Biochemist: The target is the cytotoxic translational repressor of a toxin-antitoxin stability system.

Target sequence: MRFVTTEKFERSFNRLSNQHALAVEKAIRMLTENTKHPSLRVKRVKGTKDIWEASATRSLRITFRFLAPDLIQLRNVGTHEQVFRPPY

Starting nanobody, numbered sequentially: EVQLVESGGGLVQPGGSLTLSCAASGSTSGIRLMAWYRQAPGKKRELVAGIRTNGRTNPMDSVKGRFTISRDNAKNSVYLQMNSLRAEDTAVYYCAAHNDVLASAPPDYWGQGTLVTVSS

Computed backbone of the complex, before any changes:
Amino acid sequence: MRFVTTEKFERSFNRLSNQHALAVEKAIRMLTENTKHPSLRVKRVKGTKDIWEASATRSLRITFRFLAPDLIQLRNVGTHEQVFRPPY
Amino acid sequence: EVQLVESGGGLVQPGGSLTLSCAASGSTSGIRLMAWYRQAPGKKRELVAGIRTNGRTNPMDSVKGRFTISRDNAKNSVYLQMNSLRAEDTAVYYCAAHNDVLASAPPDYWGQGTLVTVSS
Repeated sequence: MRFVTTEKFERSFNRLSNQHALAVEKAIRMLTENTKHPSLRVKRVKGTKDIWEASATRSLRITFRFLAPDLIQLRNVGTHEQVFRPPY
Repeated sequence: EVQLVESGGGLVQPGGSLTLSCAASGSTSGIRLMAWYRQAPGKKRELVAGIRTNGRTNPMDSVKGRFTISRDNAKNSVYLQMNSLRAEDTAVYYCAAHNDVLASAPPDYWGQGTLVTVSS
């Protein structure tokens, strides 16, 4: 699985603490190995057709969508309140 | 468009220290992360440590406490201070640059490598 990032994802990632950034990188590695990994709790975001979420920690979420079967676009990262706002 | 030039490799005794340098030139404004990788004979290339443009560092567990990555923004340079060197640290060390903030992304640019040999 390959990935690309949006500008919003990069800015949100850069605001994370060192500890949170490490957790997010671990989650992204797991996501690219297996999108069905149980600890990621991957699910579609309610009210969207193609936006998905994964959990990096109990409080940190990553939003993404599939651009192709082998390519995901990482869209935003942050707490629930930060990421569950359009355009996700 | 980006060239990476490593220096500072050499022969050092166990317990010794060595500083690697990497100078970046060209169209460097797109670089988000610079990193050191290493490859020992017969082994896969592995990440050693990375540093982002915001200064955040990411040393791997195998070198944590012994190696320190740093940067000099004025010189577009990144350094790897290696202390308490062990025979297992013997490898070709590569500088790499990423246009992505994530170390999980493949590097966009590689240097040619510098050899570090730790031997009695």

Structural biologist: All structures and binding outcomes here are computed, not measured.

Biochemist: Will the target be bound less tightly after Arg32Lys in the binder's CDR1?

Structural biologist: No, more tightly, by prediction. The starting design has no reliable pose, whereas Lys32 rests against target Glu10 and forms a salt bridge. Both side chains are positive, so lysine's shape may fit better. This becomes the baseline.

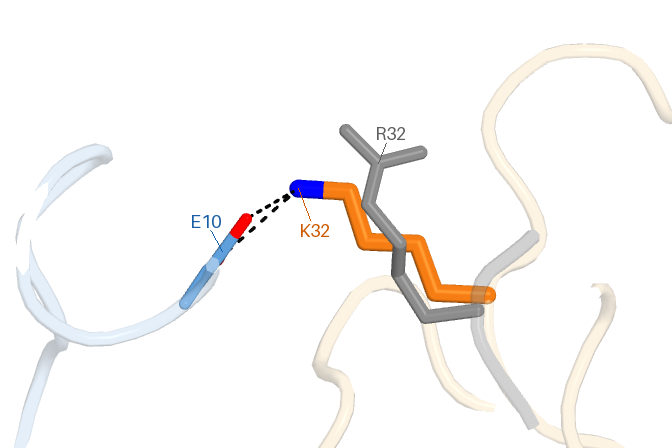
Arg32Lys near target Glu10, with the old side chain gray, the new one orange and the target blue. The close-ups each come from a single predicted structure, whose polar contacts are dashed; the text follows the consensus of the predictions, so the two can differ.

Biochemist: Does Thr57Ser in CDR2 strengthen the binder's hold?

Structural biologist: No, predicted binding stays roughly where it was. Either residue only grazes target Asn18, so threonine's methyl seems to matter little. Thr57 stays.

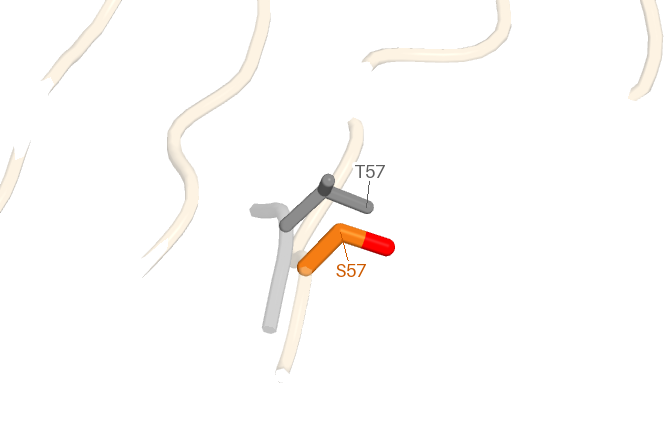
Thr57Ser, with no target residue close enough to draw.

Biochemist: Is Ser104Asp in CDR3 enhancing, neutral or detrimental for affinity?

Structural biologist: Strongly detrimental in the model. Ser104 lies against target Phe3 and hydrogen-bonds with target Glu25; aspartate leaves no dependable pose, possibly because that glutamate repels it.

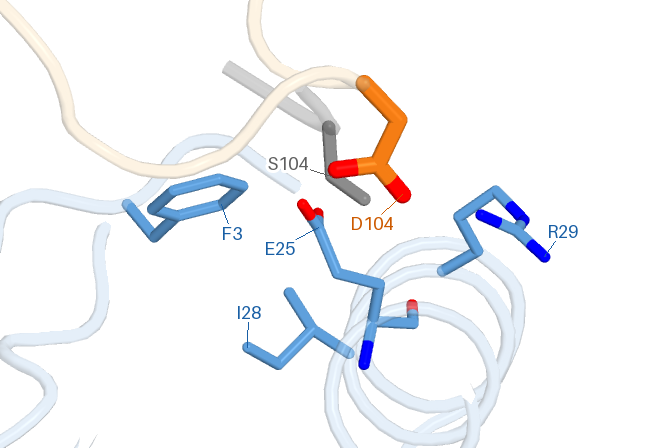
Ser104Asp laid onto the baseline pose, with target Phe3, Glu25, Ile28 and Arg29.

Biochemist: I need a binder at least as good as the baseline. Does Leu102Ile in CDR3 clear that bar?

Structural biologist: No, it is predicted to fall short. Leu102 nestles among target Phe3, Phe9, Phe13, Glu25 and Ile28. With isoleucine the pose becomes uncertain, suggesting this largely hydrophobic patch is sensitive to branching.

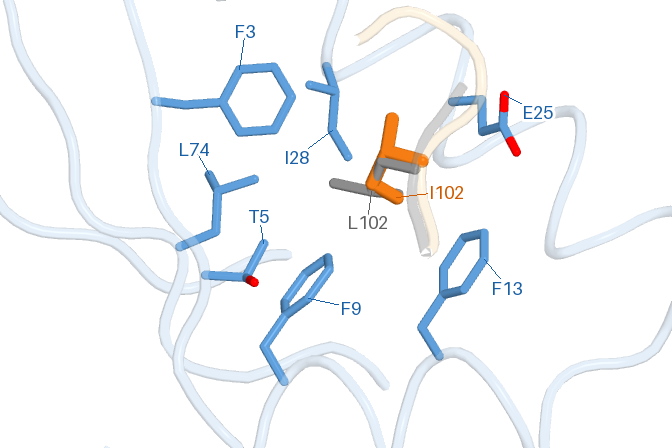
Leu102Ile amid target residues including Phe3, Phe9, Phe13 and Ile28.

Biochemist: Will Lys32Tyr loosen binding?

Structural biologist: Yes, the predicted loss is large. The salt bridge to target Glu10 goes, and no convincing pose remains. A neutral ring probably cannot replace that charge pairing.

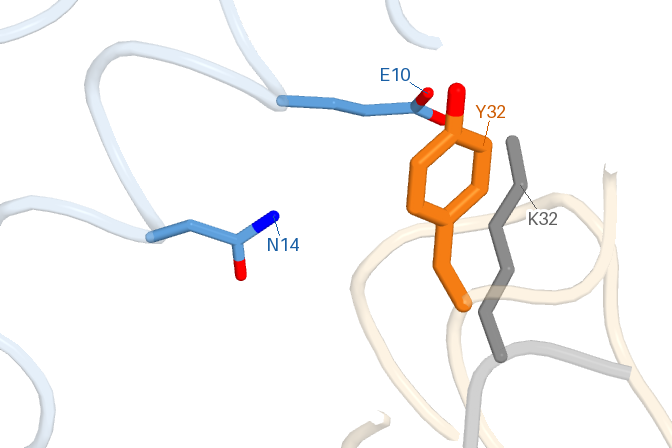
Lys32Tyr with target Glu10 and Asn14.

Biochemist: Does Asn58Leu in CDR2 strengthen the hold?

Structural biologist: Yes, it strengthens predicted binding. Both residues sit against target Leu22, but leucine is presumably a better partner for that nonpolar side chain than an amide. Leu58 joins Lys32 in the baseline.

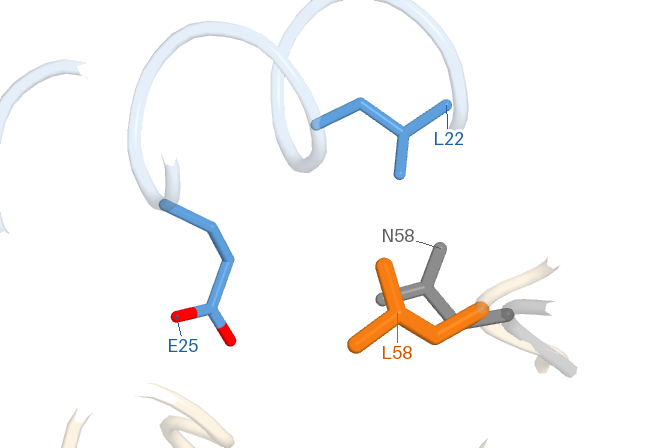
Asn58Leu with target Leu22 and Glu25.

Biochemist: How would you classify Asp100His in CDR3?

Structural biologist: Detrimental to computed affinity. Asp100 sits near the like charge of target Glu10, which histidine only brushes. Removing that repulsion sounds helpful, but binder Ser104 also loses its packing against target Phe3, which may outweigh the relief.

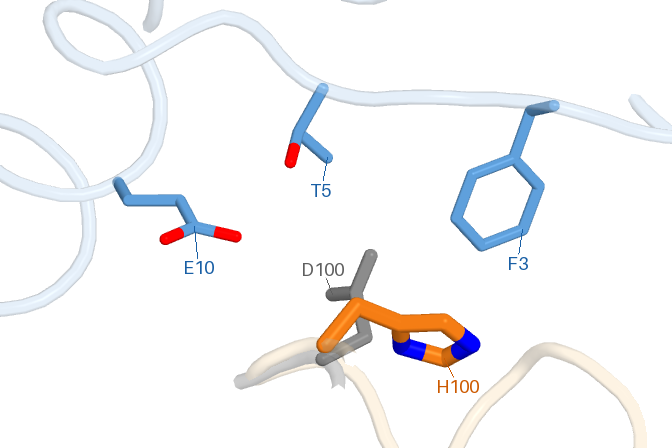
Asp100His with target Phe3, Thr5 and Glu10.

Biochemist: Does a design with Ala105Tyr in CDR3 at least match the baseline?

Structural biologist: No, it falls far short in the predictions. Ala105 tucks against target Phe3, while tyrosine yields no trustworthy pose. There may be no room for a ring.

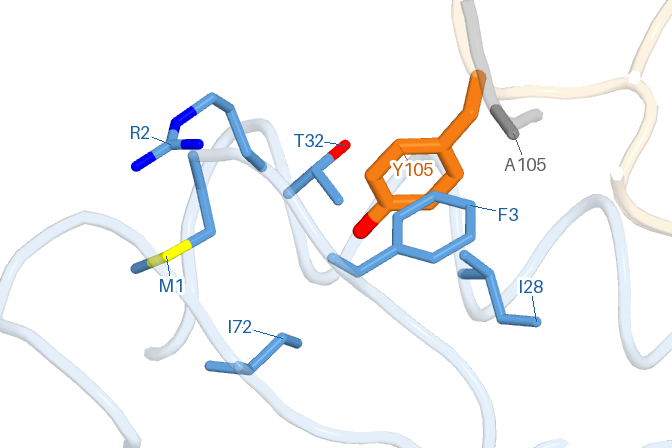
Ala105Tyr laid onto the baseline pose, with target residues including Phe3, Ile28 and Ile72.

Biochemist: Will the target be held less tightly after Asp100Phe?

Structural biologist: Yes, less tightly, as modelled. Phenylalanine removes the charge near target Glu10 and reaches target Phe3, but binder Ser104 again loses its contact there. Both rings tried at position 100 may disturb how the loop sits.

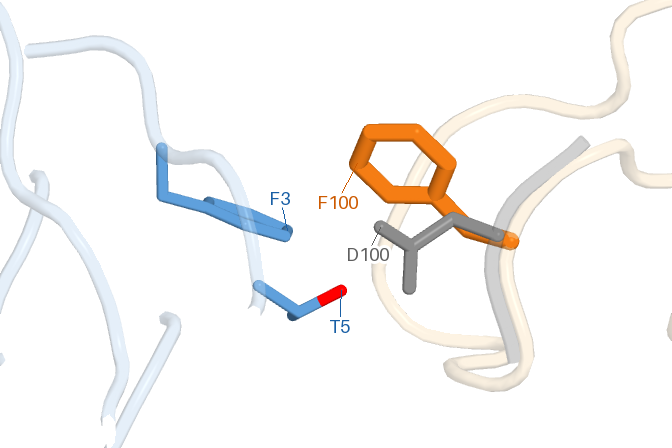
Asp100Phe with target Phe3 and Thr5.

Biochemist: Does Ala105Trp improve the grip?

Structural biologist: No, predicted binding gets much weaker. Alanine's contact with target Phe3 gives way to an uncertain pose, as with tyrosine, again suggesting limited space.

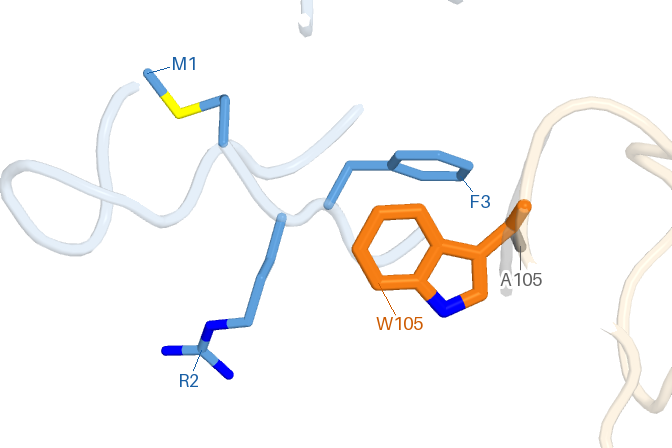
Ala105Trp with target Met1, Arg2 and Phe3.

Biochemist: Is Val101Phe in CDR3 enhancing, neutral or detrimental?

Structural biologist: On this baseline, strongly detrimental to predicted affinity. Phenylalanine keeps valine's contacts with target Glu10 and Phe13 and adds Asn14, while binder Leu102 gains target Thr5. These contacts don't explain the drop.

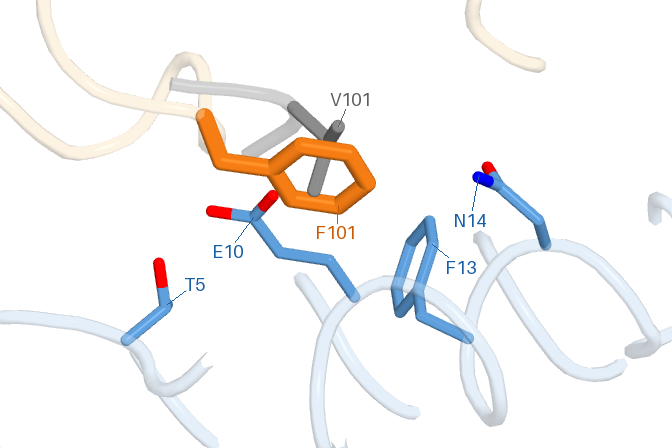
Val101Phe with target Thr5, Glu10, Phe13 and Asn14.

Biochemist: Does Lys32His clear the bar set by the baseline?

Structural biologist: No, it is predicted to miss by a wide margin. Lysine's salt bridge to target Glu10 is lost along with any reliable pose. Histidine, shorter and mostly uncharged, is probably a poor stand-in.

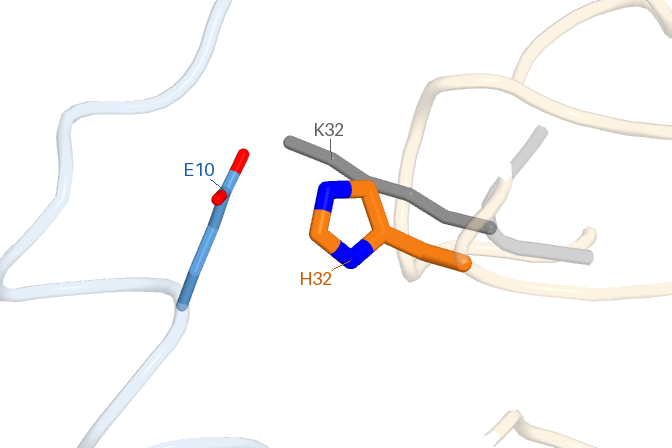
Lys32His with target Glu10.

Biochemist: Will binding be looser with Pro59Met in CDR2 and Ala105Tyr together?

Structural biologist: Yes, much looser, by prediction. Pro59 has no consistent target contact, Ala105 meets target Phe3, and the new design cannot be placed with confidence. Ala105Tyr alone fares similarly, so methionine shows no sign of rescuing it.

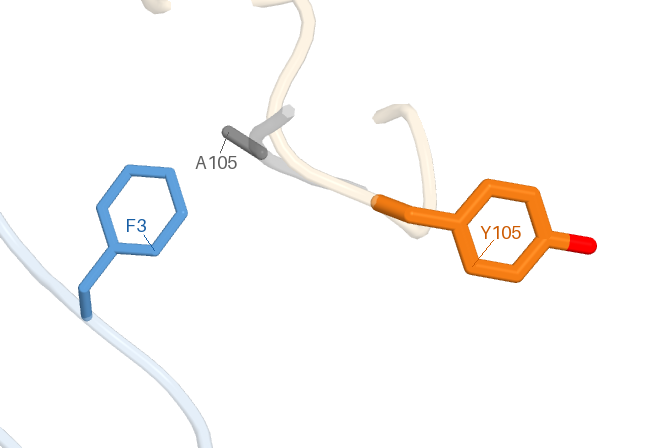
Ala105Tyr in the paired design, laid onto the baseline pose, with target Phe3.

Biochemist: Does Ser104Gly strengthen the hold?

Structural biologist: No, modelled binding gets far weaker. Serine's packing against target Phe3 and hydrogen bonds to target Glu25 dwindle to glancing contacts, although binder Arg56 gains target Asn18. Glycine may leave a gap and make the loop too flexible.

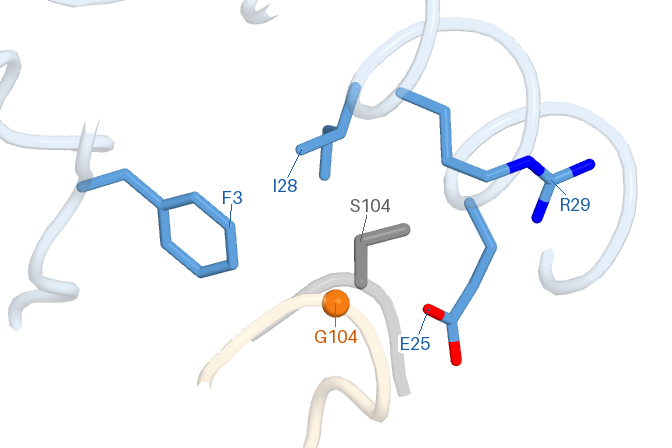
Ser104Gly with target Phe3, Glu25, Ile28 and Arg29.

Biochemist: How would you classify Arg52Trp in CDR2 combined with Ser104Ala?

Structural biologist: Strongly enhancing for predicted affinity, and both enter the baseline. Arg52 leans on target Phe13 and forms a salt bridge with target Glu25; tryptophan only skims them. Ala104 keeps target Phe3 and a backbone hydrogen bond to Glu25, loses the hydroxyl's bonds and gains target Ile28. A methyl may suit that nonpolar spot, but neither substitution can be credited alone.

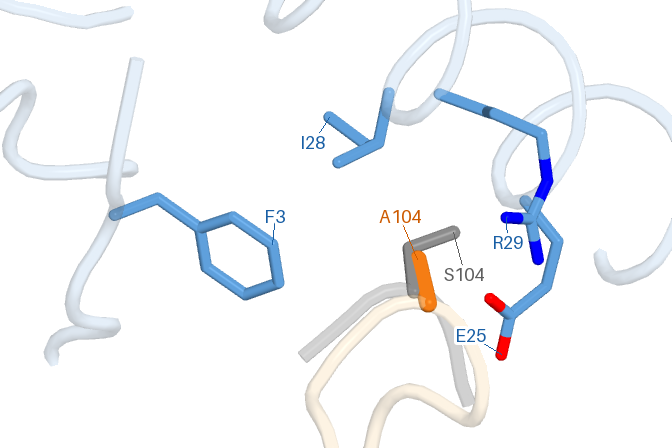
Ser104Ala with target Phe3, Glu25, Ile28 and Arg29.

Biochemist: Is a Leu102Tyr design at least as good as this baseline?

Structural biologist: No, it is computed to be far worse. On the target, tyrosine keeps Phe13 and Ile28 but trades Phe3, Phe9 and Glu25 for Thr5 and Leu74. Binder Ala104 and Ala105 also lose Phe3, and binder Asn54 loses its hydrogen bond to target Asn14's backbone. The larger ring probably shifts the loop.

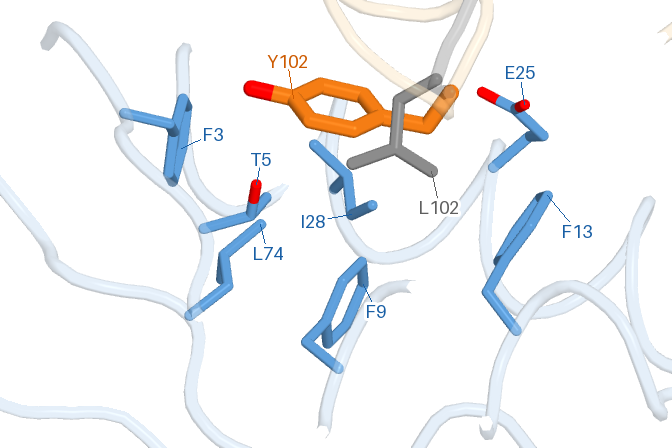
Leu102Tyr amid target residues including Phe3, Thr5, Phe13 and Leu74.

Biochemist: Will Trp52Tyr, together with His98Trp in CDR3, weaken binding?

Structural biologist: Yes, greatly, in the model. Tyr52 settles against target Phe13 and hydrogen-bonds to target Glu25, both of which tryptophan only skims. Neither residue at binder position 98 makes steady target contact. Binder Arg56 gains a hydrogen bond to target Asn14's backbone, while binder Thr57 loses its backbone bond to target Asn18. Nothing here clearly explains the loss or singles out one substitution.

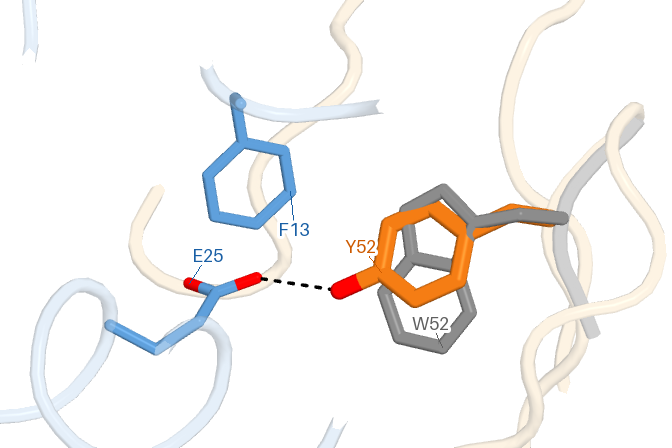
Trp52Tyr with target Phe13 and Glu25.

Biochemist: Does Val101Phe strengthen the hold on the current baseline?

Structural biologist: Yes, it strengthens predicted binding and is kept. Phenylalanine retains valine's contacts with target Glu10 and Phe13, now adding Thr5 and Phe9. Binder Leu58 gains target Ala21, and binder Asp100 gains target Phe3. Binder Arg56 replaces Asn54 in bonding to target Asn14's backbone, and binder Thr57 loses its bond to target Asn18. The same substitution does badly without Trp52 and Ala104, so that pair may let the ring sit differently.

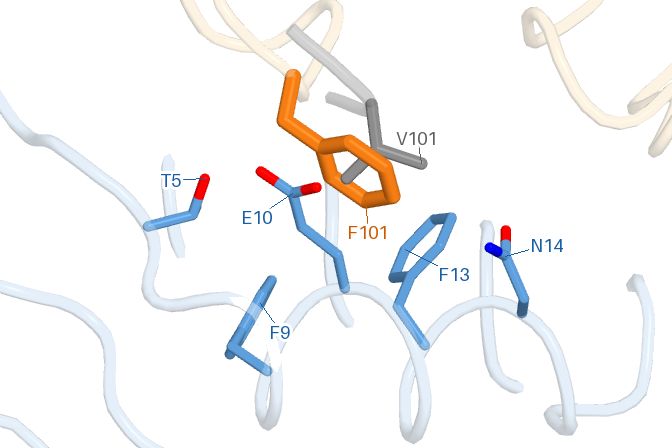
Val101Phe with target Thr5, Phe9, Glu10, Phe13 and Asn14.

Biochemist: Which design is best overall?

Structural biologist: The one carrying Arg32Lys, Arg52Trp, Asn58Leu, Val101Phe and Ser104Ala. It has a confidently modelled interface and is predicted to bind far better than the start.

Its sequence: EVQLVESGGGLVQPGGSLTLSCAASGSTSGIKLMAWYRQAPGKKRELVAGIWTNGRTLPMDSVKGRFTISRDNAKNSVYLQMNSLRAEDTAVYYCAAHNDFLAAAPPDYWGQGTLVTVSS

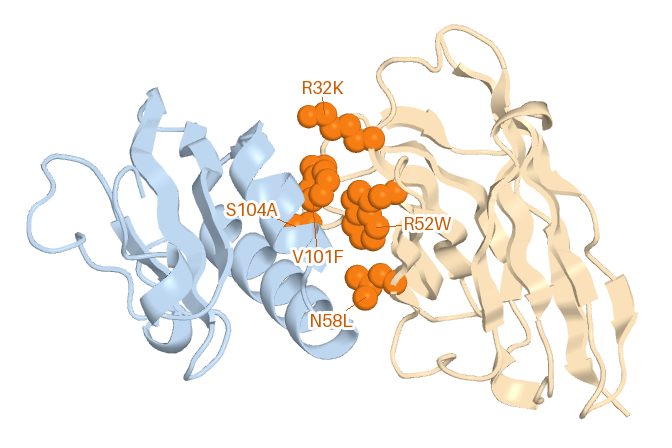
The final complex, target pale blue and binder pale orange, with side chains that differ from the start as orange spheres.

Biochemist: What does this target want from a binder?

Structural biologist: The predictions favor a closely fitted hydrophobic CDR3 against target Phe3, Phe9, Phe13 and Ile28. In the binder, that means leucine at 102, small alanines at 104 and 105, and phenylalanine at 101 when Trp52 and Ala104 are present. The backbones of binder Ala103 and Ala104 hydrogen-bond to target Glu25.

Around that core, binder Lys32 pairs with target Glu10, binder Trp52 rests on target Phe13, and the binder's nonpolar Leu58 and Met60 cover target Leu22. Binder Arg56 hydrogen-bonds to target Asn18 and the backbone of target Phe13, Asn14 and Leu16.

In the binder, the predictions disfavor rings at 32, 100 and 105, isoleucine or tyrosine at 102, and aspartate or glycine at 104.